Designing a minibinder for a Nudix hydrolase domain-containing protein

The target is a Nudix hydrolase domain-containing protein from a Planctomycetota bacterium.

Target sequence: MNAYKDPAGFGELGLRHEVNVFVFRVADDGIEYLLLQPNPQHDGVWRPVVHPVHLNEDLDHAALRGVREETGISRPFDLIRAEAAPLQEVGDLQLVGWPFAFQVRNPQCAIQDDGQFADIVWQRFDDALQIVTNELHRQNLLQLHLKLVA

Starting binder sequence: MRRLERLLDAAERAAREGASPKALEREKLRFAAKFYEEYLRLKARGEISSPSELPRVFPGFPVLKPFAEIVEALERDPRLRERFERLVEEFV

Every structure and binding outcome here comes from computational prediction, and none has been measured.

1. How does a binder carrying K28->L and K34->R stack up against the starting design, our first baseline? It falls far behind in predicted binding. In the baseline, the binder's K28, on helix 2, rests against the target's V149 and hydrogen bonds to the backbone of A150, while K34, on the same helix, forms a salt bridge with the target's D126. The variant cannot be placed on the target with confidence, so we have no new contacts to read. Leucine cannot make a side-chain hydrogen bond, and arginine keeps the charge but changes its shape. Either could matter, and we carry neither forward.

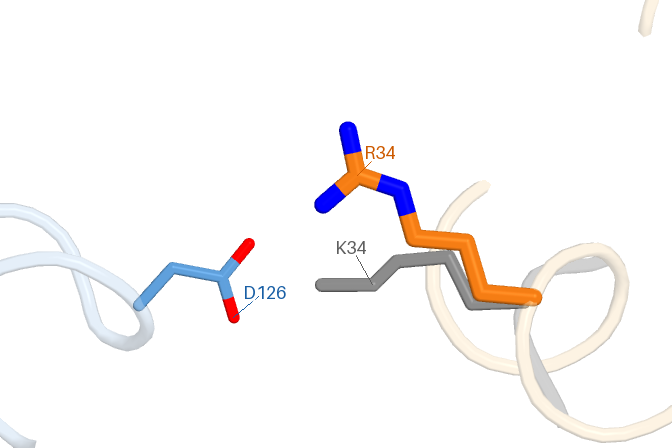
K34->R beside the target's D126, with the variant laid onto the earlier design's pose and the old side chain in gray, the new one in orange and target residues in blue. Each close-up shows one of several predicted models, with close polar atoms joined by dashes; the discussion ignores those that don't recur across predictions.

2. With A11->L and A23->G, is binding tightened or loosened? Tightened, by the look of the prediction, and this pair gives us a new baseline. Position 11, on the binder's helix 1, has no lasting contact with the target before or after. On helix 2, A23 lies against the target's D28, whereas G23 only grazes V26, A27, D28 and G30. Meanwhile the binder's R26 comes to rest on the target's D29, and R30 gains a hydrogen bond to that residue's backbone. Removing a methyl group may let helix 2 settle against this acidic loop, but the substitutions arrive together, so we cannot credit either alone.

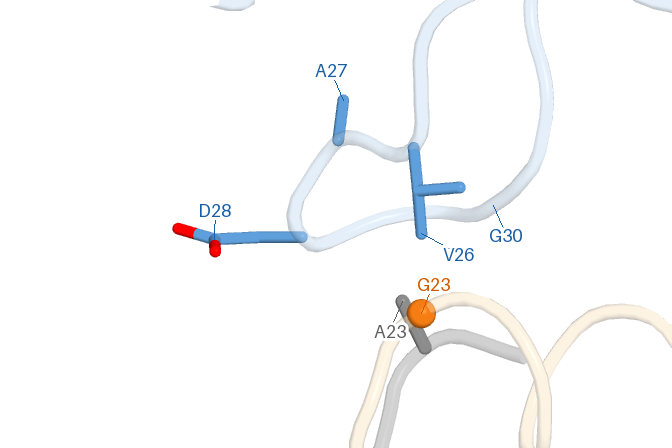
A23->G with the target's V26, A27, D28 and G30.

3. Does the R30->Q variant bind more tightly than the baseline? No, its predicted binding is weaker, and the baseline stands. The binder's R30 sits near a like charge, the target's R124, which might seem worth relieving. But it also forms a salt bridge and a backbone hydrogen bond with the target's D29. The shorter, neutral glutamine loses both and merely brushes R124, and the binder's F31 slips off the target's H145. The attraction to D29 apparently outweighs any repulsion.

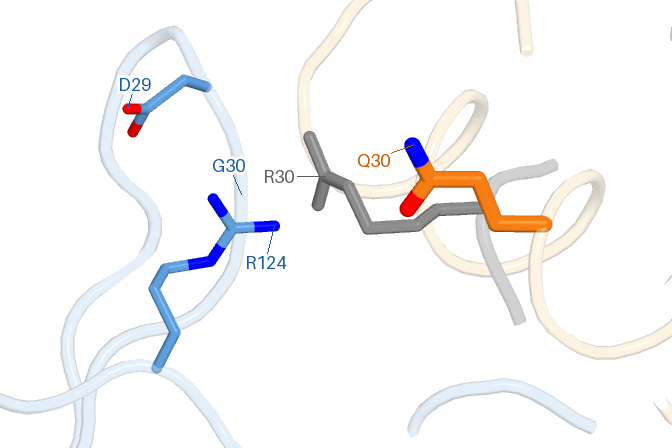
R30->Q with the target's D29, G30 and R124.

4. Imagine a binder that differs from the baseline only by R26->H and R30->L. How would its affinity compare? It is predicted to be lower, so both arginines stay. The binder's R26, on helix 2, hydrogen bonds to the backbone of the target's D28 and lies against D29, forming a salt bridge with it. Histidine, shorter and mostly uncharged, hardly reaches D29, and L30 has no consistent contact at all. The acidic loop loses its positive partners, a plausible cause, though this step cannot divide the cost between them.

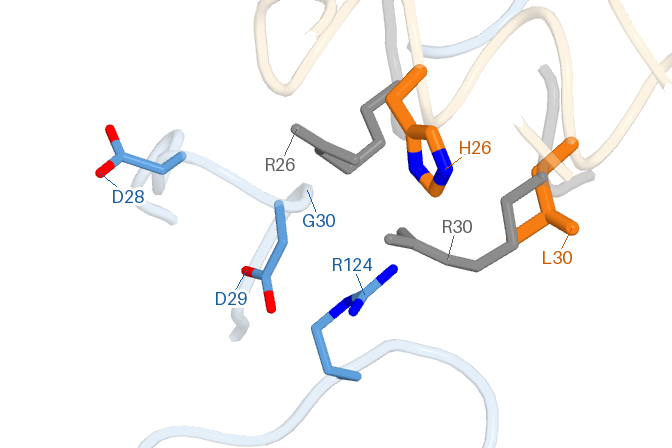
R26->H and R30->L with the target's D28, D29, G30 and R124.

5. Is complex formation favored or disfavored by L64->W? The prediction is that it is favored, and the tryptophan joins the baseline. L64, on the binder's helix 4, leans on the target's L146. W64 keeps that contact and extends to L142, while the binder's F61, in a loop, gives up its own contact with L142. A broad aromatic ring probably covers this hydrophobic face of the target's helix better than leucine does.

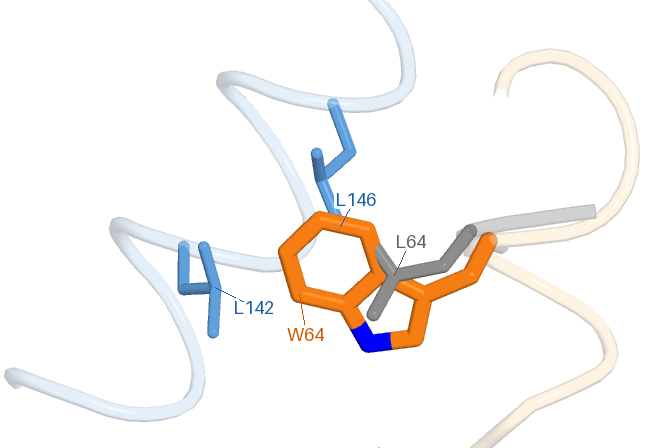
L64->W with the target's L142 and L146.

6. Should F67->I be avoided? Yes, predicted binding drops sharply, and we keep the phenylalanine. From the binder's helix 4, F67 spreads across the target's L146, V149 and A150. Isoleucine is also hydrophobic, but it retains only A150. It is shorter and branches close to the backbone, so its shape may be a poor match for this spot.

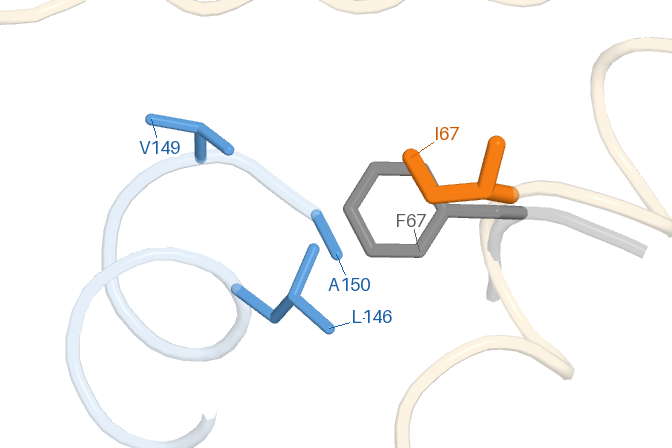
F67->I with the target's L146, V149 and A150.

7. How does R30->L, on its own, stack up against the baseline? It is predicted to fall far behind, and the baseline is unchanged. The binder's R30 hydrogen bonds to the backbone of the target's D29, which a leucine side chain cannot do, and L30 just skims the target's R124. The binder's E27 gains a salt bridge with R124, evidently too little to compensate. Together with the glutamine result, this suggests that position 30 needs arginine's reach and charge.

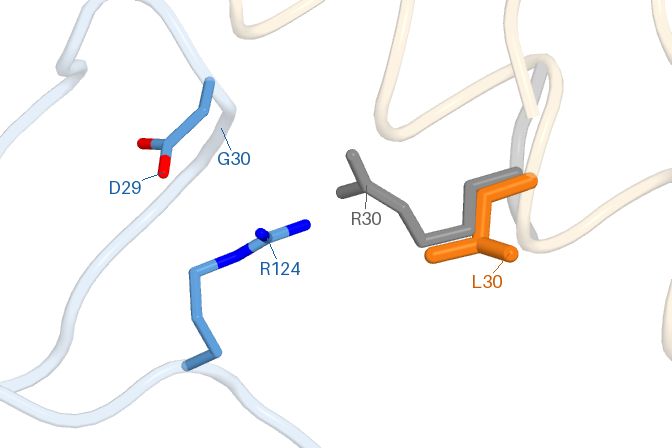
R30->L with the target's D29, G30 and R124.

8. Does K34->F tighten or loosen binding? It loosens it greatly in the prediction, so the lysine remains. The binder's K34 pairs with the target's D126, whereas phenylalanine offers that carboxylate no charge and finds no stable contact of its own. The binder's E27 also loses its hydrogen bond to the backbone of the target's I31. The salt bridge may help hold helix 2 in position, although the loss that accompanied arginine in step 1 leaves open whether any positive charge would do.

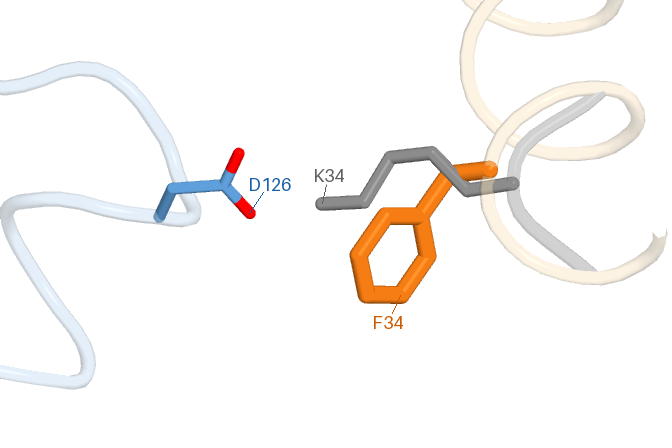
K34->F with the target's D126.

9. Does the F31->N variant hold the target more tightly than the baseline? No, its computed binding is much weaker, and we set it aside. F31, on the binder's helix 2, nestles against the target's H145, L146 and V149. Asparagine makes a hydrogen bond to H145 and still meets V149, but it no longer packs against H145 or L146. A new hydrogen bond seems a poor trade for a large ring buried against a mostly nonpolar surface.

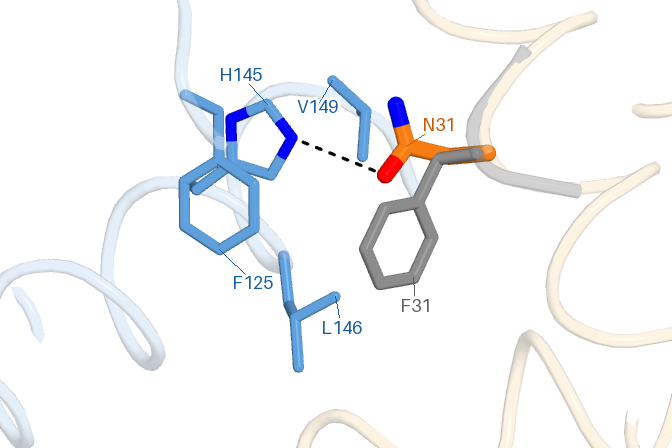
F31->N with the target's F125, H145, L146 and V149.

10. Suppose the only change from the baseline is W64->F. How would affinity compare? It is predicted to be about the same, and W64 stays. The binder's tryptophan touches the target's L142 and L146, while phenylalanine touches only L146, as the original leucine did. This refines our reading of step 5: reaching L142 appears dispensable, and the benefit may come from having an aromatic ring against L146.

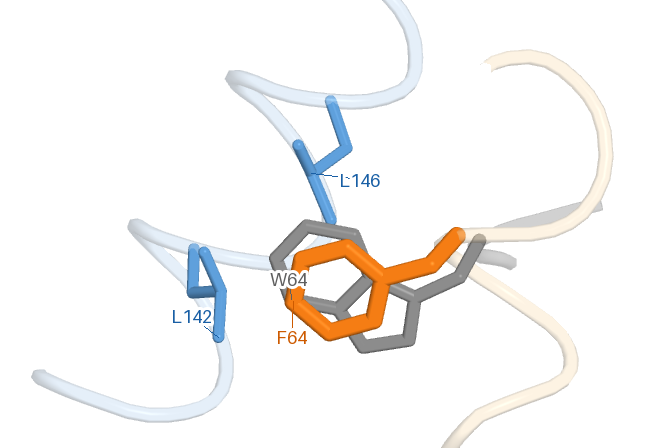
W64->F with the target's L142 and L146.

11. Do R3->K and E27->R favor or disfavor complex formation? They strongly disfavor it in the prediction, and neither is kept. R3, on the binder's helix 1, makes only glancing contact with the target's A150. E27 is far more involved, fitting among the target's G30, I31, H145 and V149 and hydrogen bonding to the backbone of I31. The variant has no reliable modelled placement on the target. Reversing the charge at so enclosed a position, near the target's R124, is the likelier cause, but the pairing prevents us from being sure.

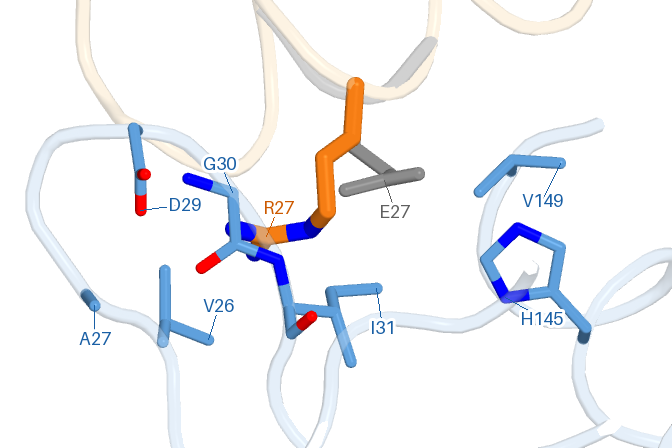
E27->R, with the variant laid onto the earlier design's pose, among the target's V26, A27, D29, G30, I31, H145 and V149.

12. Is V63->A a substitution to avoid? No, it boosts predicted binding and becomes part of the baseline. V63, on the binder's helix 4, presses on the target's L146, and alanine scarcely touches it. The contacts alone do not explain the gain. Alanine generally suits a helix better than valine does, and its small size may leave neighboring side chains more room.

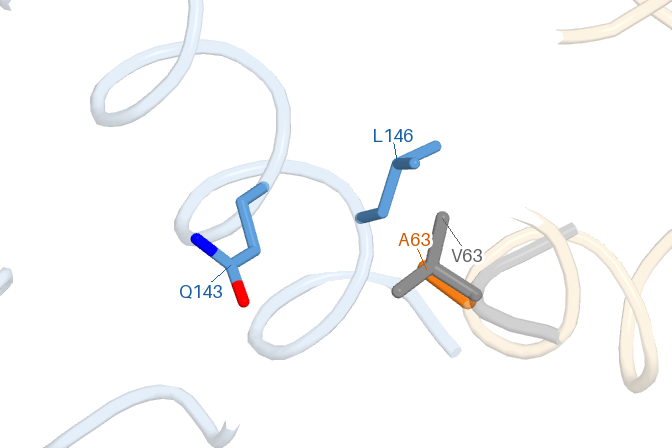
V63->A with the target's Q143 and L146.

13. With A63 now in place, how does F67->I stack up against the baseline? It again trails far behind in predicted binding and is dropped. As before, the binder's position 67 loses the target's L146 and V149 and keeps A150. The binder's F61 regains the target's L142, but L24 comes away from the target's I31, and P66 from A150. Those scattered changes suggest that isoleucine disturbs how the binder sits as a whole.

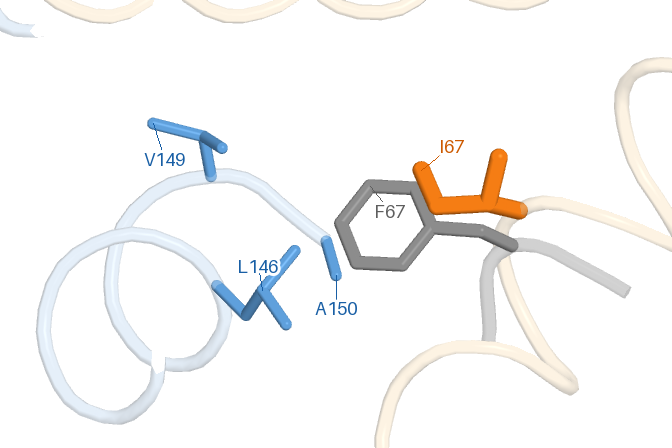
F67->I in the binder carrying A63, with the target's L146, V149 and A150.

14. With M1->S, is binding tightened or loosened? Seemingly neither, according to the prediction, so the baseline keeps its methionine. This is the loop residue at the start of the binder, and neither side chain has a persistent contact with the target. The binder's K28 picks up a hydrogen bond to the backbone of the target's A150, with no evident benefit.

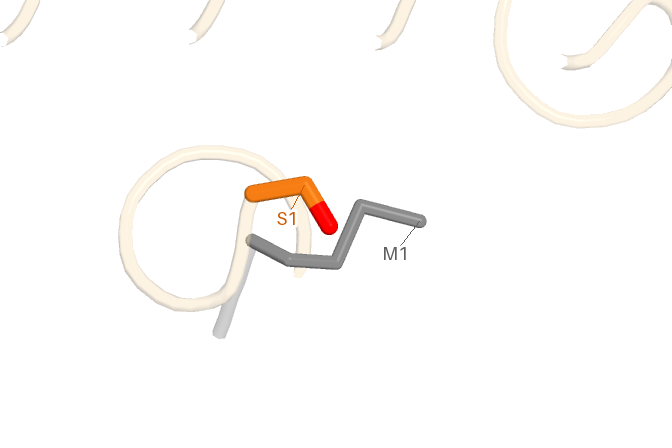
M1->S, with no target residue close enough to be drawn.

15. Does the F67->Q variant bind more tightly than the baseline? Yes, it is predicted to, and we adopt it. Where the binder's F67 lies firmly on the target's L146, V149 and A150, glutamine touches them only lightly. On helix 2, the binder's E27 leaves the target's V149 and gains a hydrogen bond to H145, and F31 now reaches the target's F125. So lost packing at position 67 cannot by itself explain the isoleucine results. Perhaps a flexible side chain with no branch near the backbone lets helix 2 seat better, while isoleucine's shape hinders it.

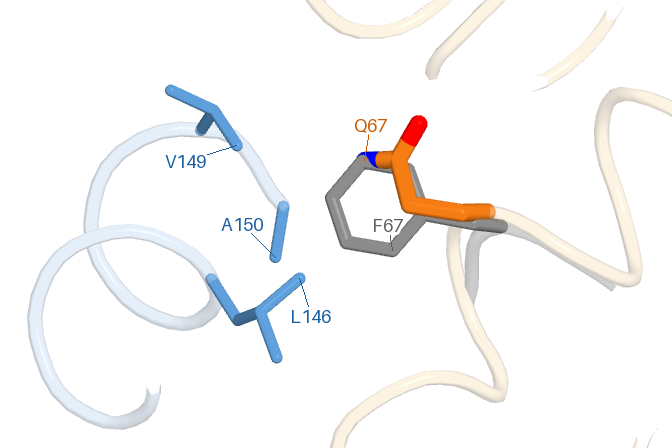
F67->Q with the target's L146, V149 and A150.

The best design overall carries A11->L, A23->G, V63->A, L64->W and F67->Q. It is predicted to bind far better than the starting design, and its interface is modelled with confidence.

Final binder sequence: MRRLERLLDALERAAREGASPKGLEREKLRFAAKFYEEYLRLKARGEISSPSELPRVFPGFPAWKPQAEIVEALERDPRLRERFERLVEEFV

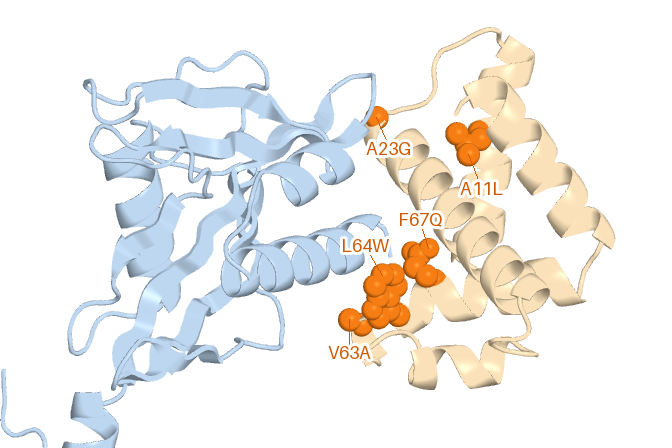
The whole final complex, with the target in pale blue, the binder in pale orange and the side chains that differ from the start as orange spheres.

What, then, does this target want from a binder? The predictions favor aromatic cover for its helical face: the binder's F31 against the target's F125, H145, L146 and V149, and tryptophan or phenylalanine at binder position 64 against L146. Beside these, they favor a small alanine at 63 and glutamine at 67.

Around that patch, the predictions favor matched polar partners on the binder's helix 2, with R30 at the target's D29 and K34 at D126. The binder's E27 hydrogen bonds to the target's I31 backbone and H145, R26 lies on D29 and K28 on V149. These are sensible to keep, as is G23 beside the acidic loop, though each was changed only alongside another substitution.

The predictions argue against glutamine or leucine at binder position 30, asparagine at 31, phenylalanine at 34 and isoleucine at 67 and, less certainly, against reversing the charge at 27.